The starting design is a 94-residue minibinder that lays its second helix across a sheet of ZipA, a cell division protein from Pseudomonadota.

Target sequence: MAQEFKAPDMIVTVRLTGRGSATFGGESLLLALQAEGLRHGQFGIFHRHDSADEAQVLFSVASLAEPGSFDLSSMSAMRFPGVSIFLTIPGPRDALTAFDAMLSTAHALATSLDGELLDEHGSRLSIQRERFLREEVIQLRHRRPAS

Starting binder sequence: MSEKRREKMAEIVSEAVLELGEEFGIDDEEDLQFIYQFMLVHVWMLLVANGDKLSDEEFEEKVKRILIRFYKKDFGIDPDAVEKVFEKFMKRLQ

Modelled complex:
Amino acid sequence: MAQEFKAPDMIVTVRLTGRGSATFGGESLLLALQAEGLRHGQFGIFHRHDSADEAQVLFSVASLAEPGSFDLSSMSAMRFPGVSIFLTIPGPRDALTAFDAMLSTAHALATSLDGELLDEHGSRLSIQRERFLREEVIQLRHRRPAS
Amino acid sequence: MSEKRREKMAEIVSEAVLELGEEFGIDDEEDLQFIYQFMLVHVWMLLVANGDKLSDEEFEEKVKRILIRFYKKDFGIDPDAVEKVFEKFMKRLQ
């Protein structure tokens, strides 16, 4: 019997890369992720857990290099082209609250690692682009079908 | 990424998750849904920037290769067991 899986209504992602063709040192990346409260865990990537319910994940960070996971035993000796920072809607918290938390962390990481934030298409994540994404999150939440 | 490609990717991931569940005895619907959602997002993130540049055949092959590498490296599962799961998966997707 085929189980019908539910895809998320929306996947919100931003990318953090080094400036130009620069890469991040793995030790710097690890420390920055930890400083932002992210913990390595399920599927070998980093997660920000809900402080009210540690079993729930607010958003996650994966490597842009295949296969996307991090091996903690070797991470400090490696270099990384960048990371994807993402959440899915619906999630364990209000989507707008989760989006704002994710963007705040993305900006903090970009500052700490001297990197650039990009949208899912690889274009610079301008303030105007952030506002557009935020509005899409709001509209999805308000127009969710009653079904 | 186009809606057609998102749907094809979701189909491939769904089949892979079902084969994984059968091989490893995972039958809890919430566990399978969680694995599905994570895998779908994972594959999507790796393909979203460059997937539109691929032909339909290249896209499907890339999705399959990402899933195979993910299962071999990221679940901490015996590589031989992963190969058995993916022998079935690859056969069904041809």
């Amino acid at each position: 019997m085929a189980q019908e899986f539910k895809a998320p209504d929306m996947i919100v992602t931003v990318r953090l890369t080094g400036r130009g063709s620069a890469t991040f040192g793995g030790e710097s990346l690890l420390l920055a992720l930890q400083a932002e409260g992210l913990r390595h865990g399920q599927f070998g990537i980093f997660h920000r857990h809900d402080s009210a319910d540690e079993a729930q994940v607010l958003f996650s960070v994966a490597s842009l290099a295949e296969p996307g996971s991090f091996d903690l035993s070797s991470m400090s000796a490696m270099r990384f082209p960048g990371v994807s920072i993402f959440l899915t809607i619906p999630g364990p918290r209000d989507a707008l609250t989760a989006f704002d938390a994710m963007l705040s962390t993305a900006h903090a990481l970009a500052t700490s690692l001297d990197g650039e934030l990009l949208d899912e298409h690889g274009s610079r994540l301008s303030i105007q682009r952030e506002r557009f994404l935020r509005e899409e999150v709001i509209q999805l939440r308000h127009r969710r079908p009653a079904s | 990424m186009s809606e057609k490609r998102r749907e094809k990717m979701a189909e491939i991931v769904s089949e892979a998750v079902l084969e994984l569940g059968e091989e490893f005895g995972i039958d809890d619907e919430e566990d399978l849904q969680f694995i599905y959602q994570f895998m779908l997002v994972h594959v999507w993130m790796l393909l979203v920037a460059n997937g539109d540049k691929l032909s339909d055949e290249e896209f499907e092959e890339k999705v399959k290769r990402i899933l195979i590498r993910f299962y071999k490296k990221d679940f901490g599962i015996d590589p031989d067991a992963v190969e058995k799961v993916f022998e079935k998966f690859m056969k069904r997707l041809q």

That helix covers the target's Ile11, Phe43, Ile45 and Phe86. The binder's first two helices enclose Phe5 on the target's N-terminal tail, while the third forms salt bridges with the target's Glu66. All structures here, and all verdicts on whether a change helps binding, come from computation rather than experiment. Each trial is compared with the baseline, the best design so far.

## Trial 1: E29Q and R69E

What happens with E29Q and R69E? The calculation disfavors them and cannot place the binder reliably. The binder's Glu29 lay against the target's Gln3, and Arg69 paired with the target's Glu66. Turning that attraction into repulsion is a plausible cause, though neither change is tested alone.

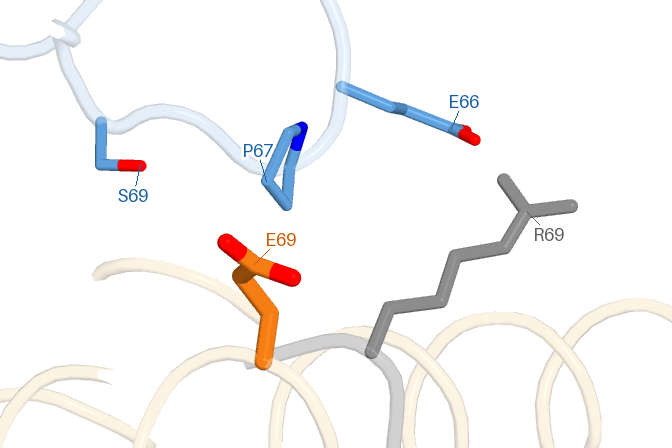
R69E near the target's Glu66, Pro67 and Ser69, with the old side chain gray, the new one orange and target residues blue. Here and below, any dashes link polar atoms that lie close in one sampled model; the description keeps to bonds found in a majority of the models.

## Trial 2: F38L, H42L and W44Y

How do F38L, H42L and W44Y fare? The modelled interaction stays about the same. The binder's Leu38 keeps the target's Phe43 but loses Ile45, and Leu42 gives up histidine's hydrogen bond to the target's Pro67 backbone. Tyr44 gains one to the target's Glu120, perhaps offsetting those losses. The baseline stands.

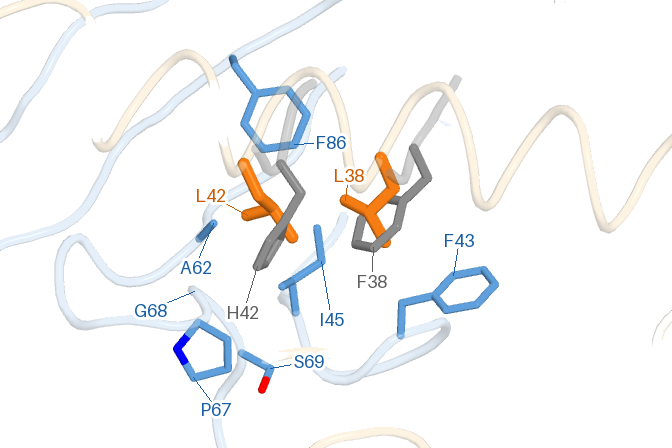
H42L and F38L among the target's Phe43, Ile45, Ala62 and Pro67.

## Trial 3: W44Y and L46F

What if W44Y comes with L46F? The modelled interaction gets stronger, and both are kept. The binder's Tyr44 stays on the target's Ile11, leaves Thr13 and offers its hydroxyl to Glu120. Phe46 spreads along the target's loop from Ala65 to Gly68, where leucine met Leu64 and Glu66. A broad ring may suit this loop.

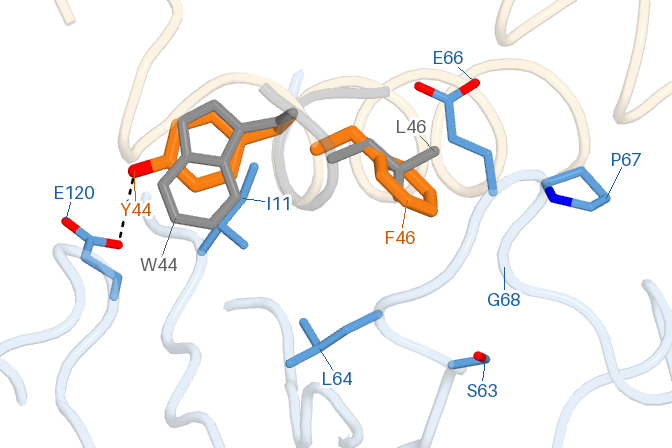
L46F and W44Y with the target's Ile11, Glu66, Pro67 and Glu120.

## Trial 4: Y44L and A49S

Where do Y44L and A49S lead? The pair is strongly disfavored by the calculation, which finds no trustworthy arrangement. Leucine cannot make the hydrogen bond that the binder's Tyr44 gave the target's Glu120, and serine adds polarity where Ala49 touched the target's His121. Either could contribute.

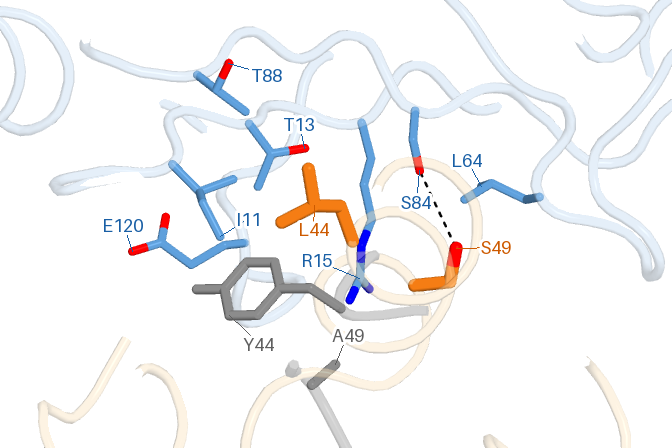
Y44L and A49S near the target's Ile11, Thr13, Arg15 and Glu120.

## Trial 5: D74N

Does D74N alone matter? The calculation favors it, and it joins the baseline. The binder's Asn74 stays against the target's Phe43 but lacks aspartate's hydrogen bond to Ser69. The contacts do not readily explain the gain, although a neutral amide may be easier to bury beside an aromatic ring than a charge.

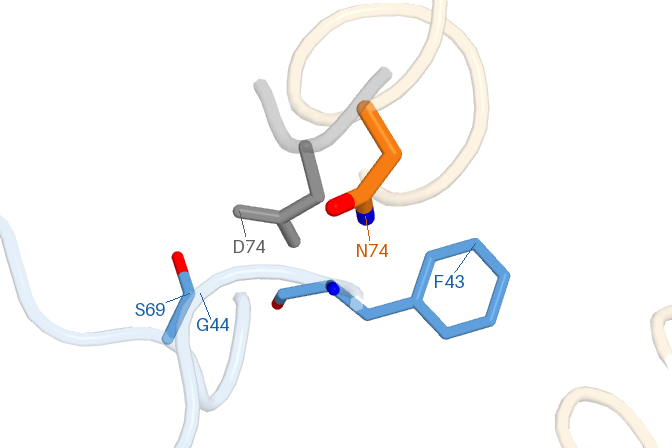
D74N beside the target's Phe43, Gly44 and Ser69.

## Trial 6: E15R, L32K and F38L

What comes of E15R, L32K and F38L? The modelled interaction gets much weaker, and the binder shifts. Its Arg15 loses a faint contact with the target's Met1, Lys32 brings a charge to the target's Phe5, and Leu38 trades the target's Ile45 for Phe86. F38L was tolerated in trial 2, so the lysine is a reasonable but unproven suspect.

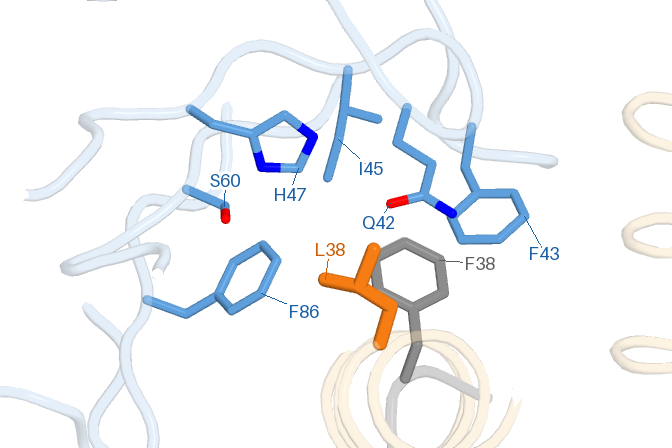
F38L among the target's Phe43, Ile45 and Phe86.

## Trial 7: E29Q and H42L

How do E29Q and H42L behave together? The modelled interaction strengthens, and both are carried forward. The binder's Gln29 grazes the target's Glu4 and Phe5, while Leu42 brushes Pro67 and Gly68 without histidine's hydrogen bond. Elsewhere, the binder's Gln37 regains a hydrogen bond to the target's Thr88. Removing a negative charge near Glu4 may help, and the result points toward R69E as the trouble in trial 1.

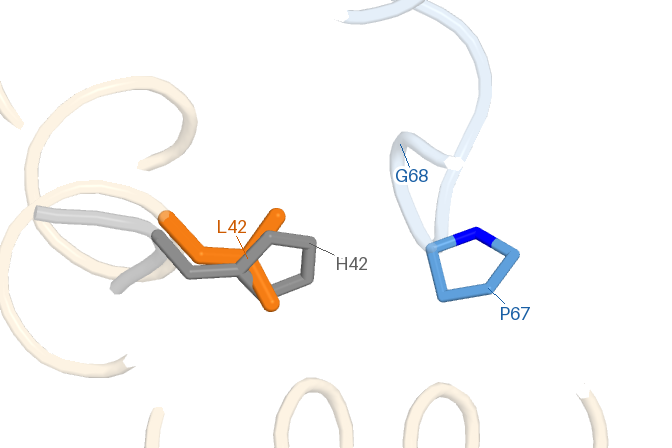
H42L next to the target's Pro67 and Gly68.

## Trial 8: L18V and F70V

What is the effect of L18V and F70V? They are disfavored by the calculation. The binder's Val18 keeps the target's Gln3 and Phe5 but loses Met1. Val70 no longer reaches the target's Phe43 and only skims Pro67, so the smaller side chains probably leave hydrophobic surface uncovered.

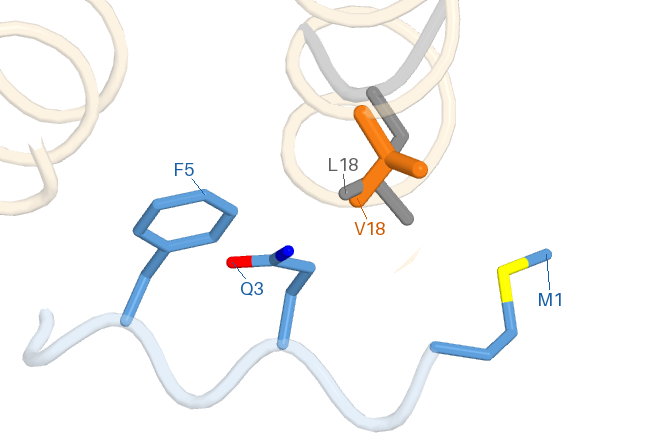
L18V by the target's Met1, Gln3 and Phe5.

## Trial 9: I35M and N74K

And with I35M and N74K? The modelled interaction weakens. The binder's Met35 meets the target's Phe43 as isoleucine did. Asn74, which in the current baseline hydrogen-bonds to the target's Ser69, becomes a lysine with no lasting partner. This fits a preference for a neutral residue there, though methionine may share the blame.

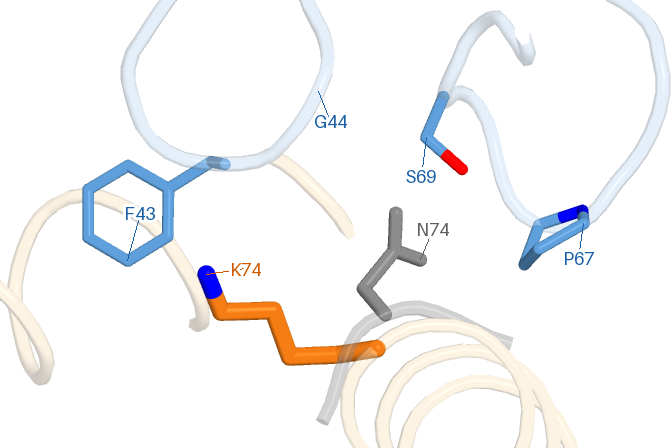
N74K near the target's Phe43, Pro67 and Ser69.

## Trial 10: Q37A, M39L and M45Q

What do Q37A, M39L and M45Q bring? The calculation favors the set, which becomes the baseline. The binder shifts, and its Ala37 rests on the target's Ile11, where glutamine had met Pro8 and Thr88. Position 39 stays out of contact. Gln45 drops methionine's contacts with the target's Arg15 and Phe86, instead touching Leu64 and hydrogen-bonding to Ser84 and the Ser63 backbone. An amide seems suited to this polar spot, but new links to the target's tail and Glu120 may also contribute.

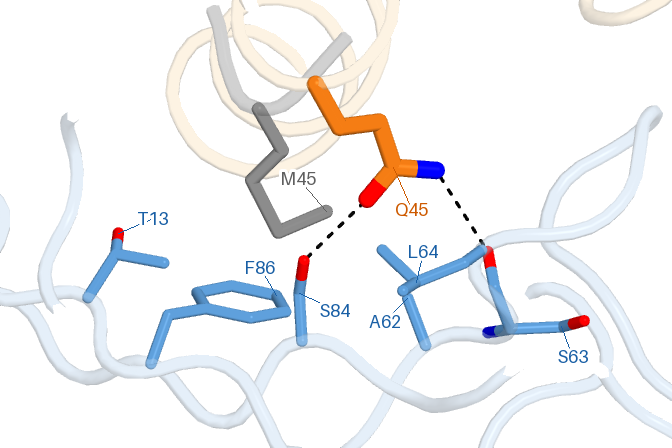
M45Q among the target's Ser63, Leu64, Ser84 and Phe86.

## Trial 11: L18D

How does L18D turn out? The modelled interaction is essentially unchanged, and leucine stays. The binder's Asp18 still meets the target's Phe5, with Gln3 replacing Glu4 as its other neighbor. This position may be exposed enough to accept a charge.

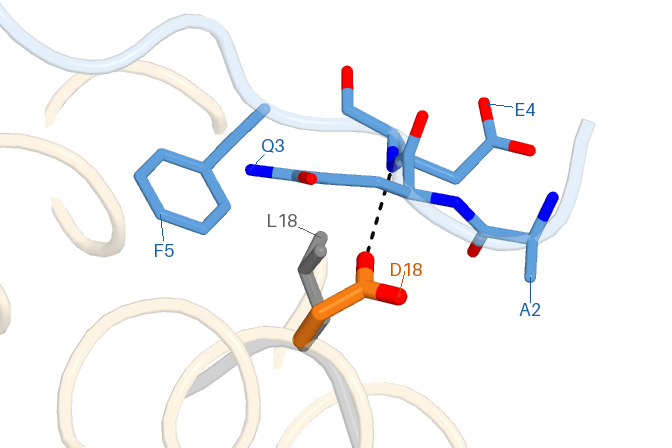
L18D alongside the target's Gln3, Glu4 and Phe5.

## Trial 12: L32Y, F34I and F70W

What follows from L32Y, F34I and F70W? The calculation heavily disfavors them. The binder's Tyr32 and Trp70 keep the target's Phe5 and Phe43, respectively. Ile34 holds Phe43 and finds Val57, but abandons the target's Ile45, His47, Ser60 and Phe86. Losing that broad coverage may be costly, as may the loss of backbone hydrogen bonds to the target's tail.

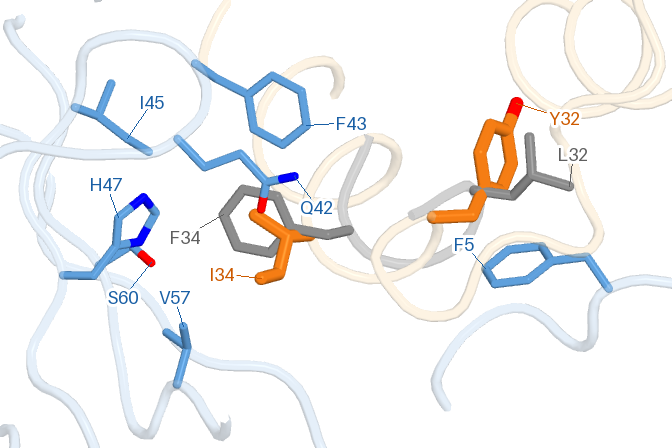
F34I and L32Y with the target's Phe5, Phe43, Ile45 and Val57.

## Trial 13: E11R and D52P

Do E11R and D52P make a difference? The calculation sees little change, and neither is adopted. These binder positions make no persistent contact with ZipA before or after, which probably explains the tolerance.

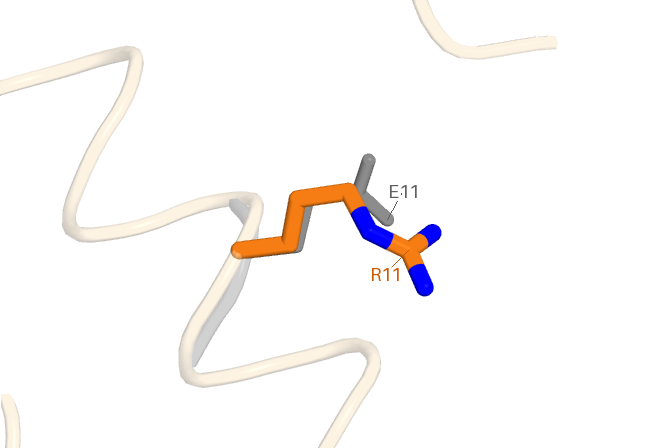
E11R, with no target residue close enough to draw.

## Trial 14: V85I and F89I

What about V85I and F89I? The modelled interaction holds level, and the baseline remains. Both sit on the binder's fourth helix, clear of the target. The binder's Arg6 loses its salt bridge to the target's Glu120 without apparent cost.

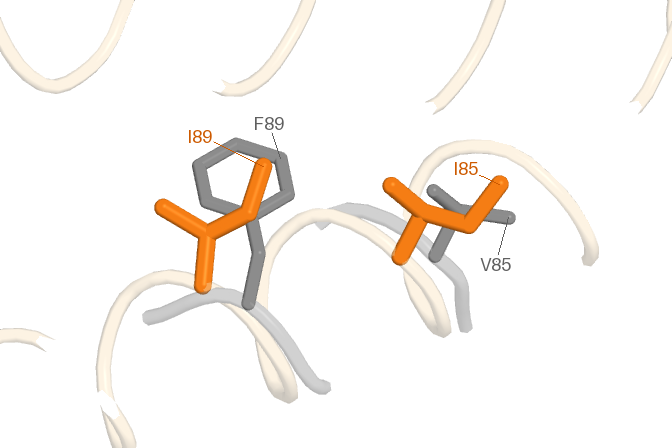
V85I and F89I, with no target residue near enough to show.

## Trial 15: V41M and F70Y

How are V41M and F70Y received? The modelled interaction becomes far weaker. The binder's Met41 reaches beyond the target's Phe86 to Ser84, while Tyr70 only grazes the target's Phe43 and Pro67. The longer chain may crowd the sheet, or the hydroxyl may unseat the ring from Phe43.

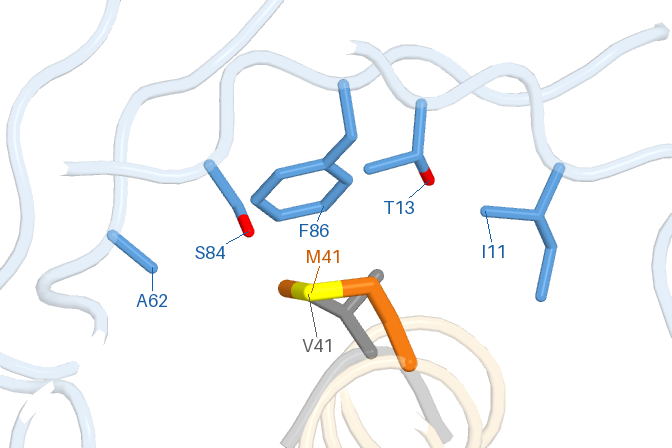
V41M facing the target's Ile11, Ser84 and Phe86.

## What ZipA wants from a binder

The best design comes from trial 10 and is predicted to interact far more strongly than the start. It carries E29Q, Q37A, M39L, H42L, W44Y, L46F, M45Q and D74N.

Final binder sequence: MSEKRREKMAEIVSEAVLELGEEFGIDDQEDLQFIYAFLLVLVYQFLVANGDKLSDEEFEEKVKRILIRFYKKNFGIDPDAVEKVFEKFMKRLQ

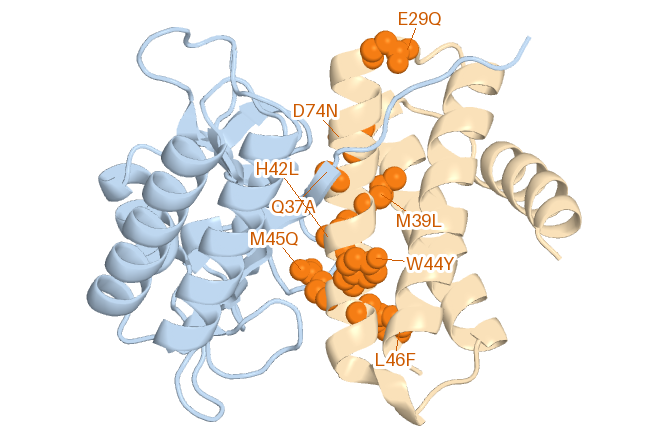
The final complex, with the target pale blue, the binder pale orange and side chains that differ from the start as orange spheres.

The predictions favor hydrophobic cover for the target's Phe43, Ile45 and Phe86, supplied by the binder's Phe34, Ile35, Phe38, Val41 and Phe70. The binder's Val17, Leu32 and Tyr36 surround the target's Phe5, and Ala37 and Leu40 meet its Ile11.

Around this core, they favor neutral amides at binder positions 29, 45 and 74, and retain Lys62 opposite the target's Glu66. The binder's Leu42, Tyr44 and Phe46 arrive in favored trials but are not among the final model's main contacts.

The calculations argue against an acid at binder position 69, a charge at 74, leucine at 44, a longer chain at 41, and replacing Leu32, Phe34 or Phe70. Apart from aspartate at 74, these warnings rest on combined changes, so each is an inference.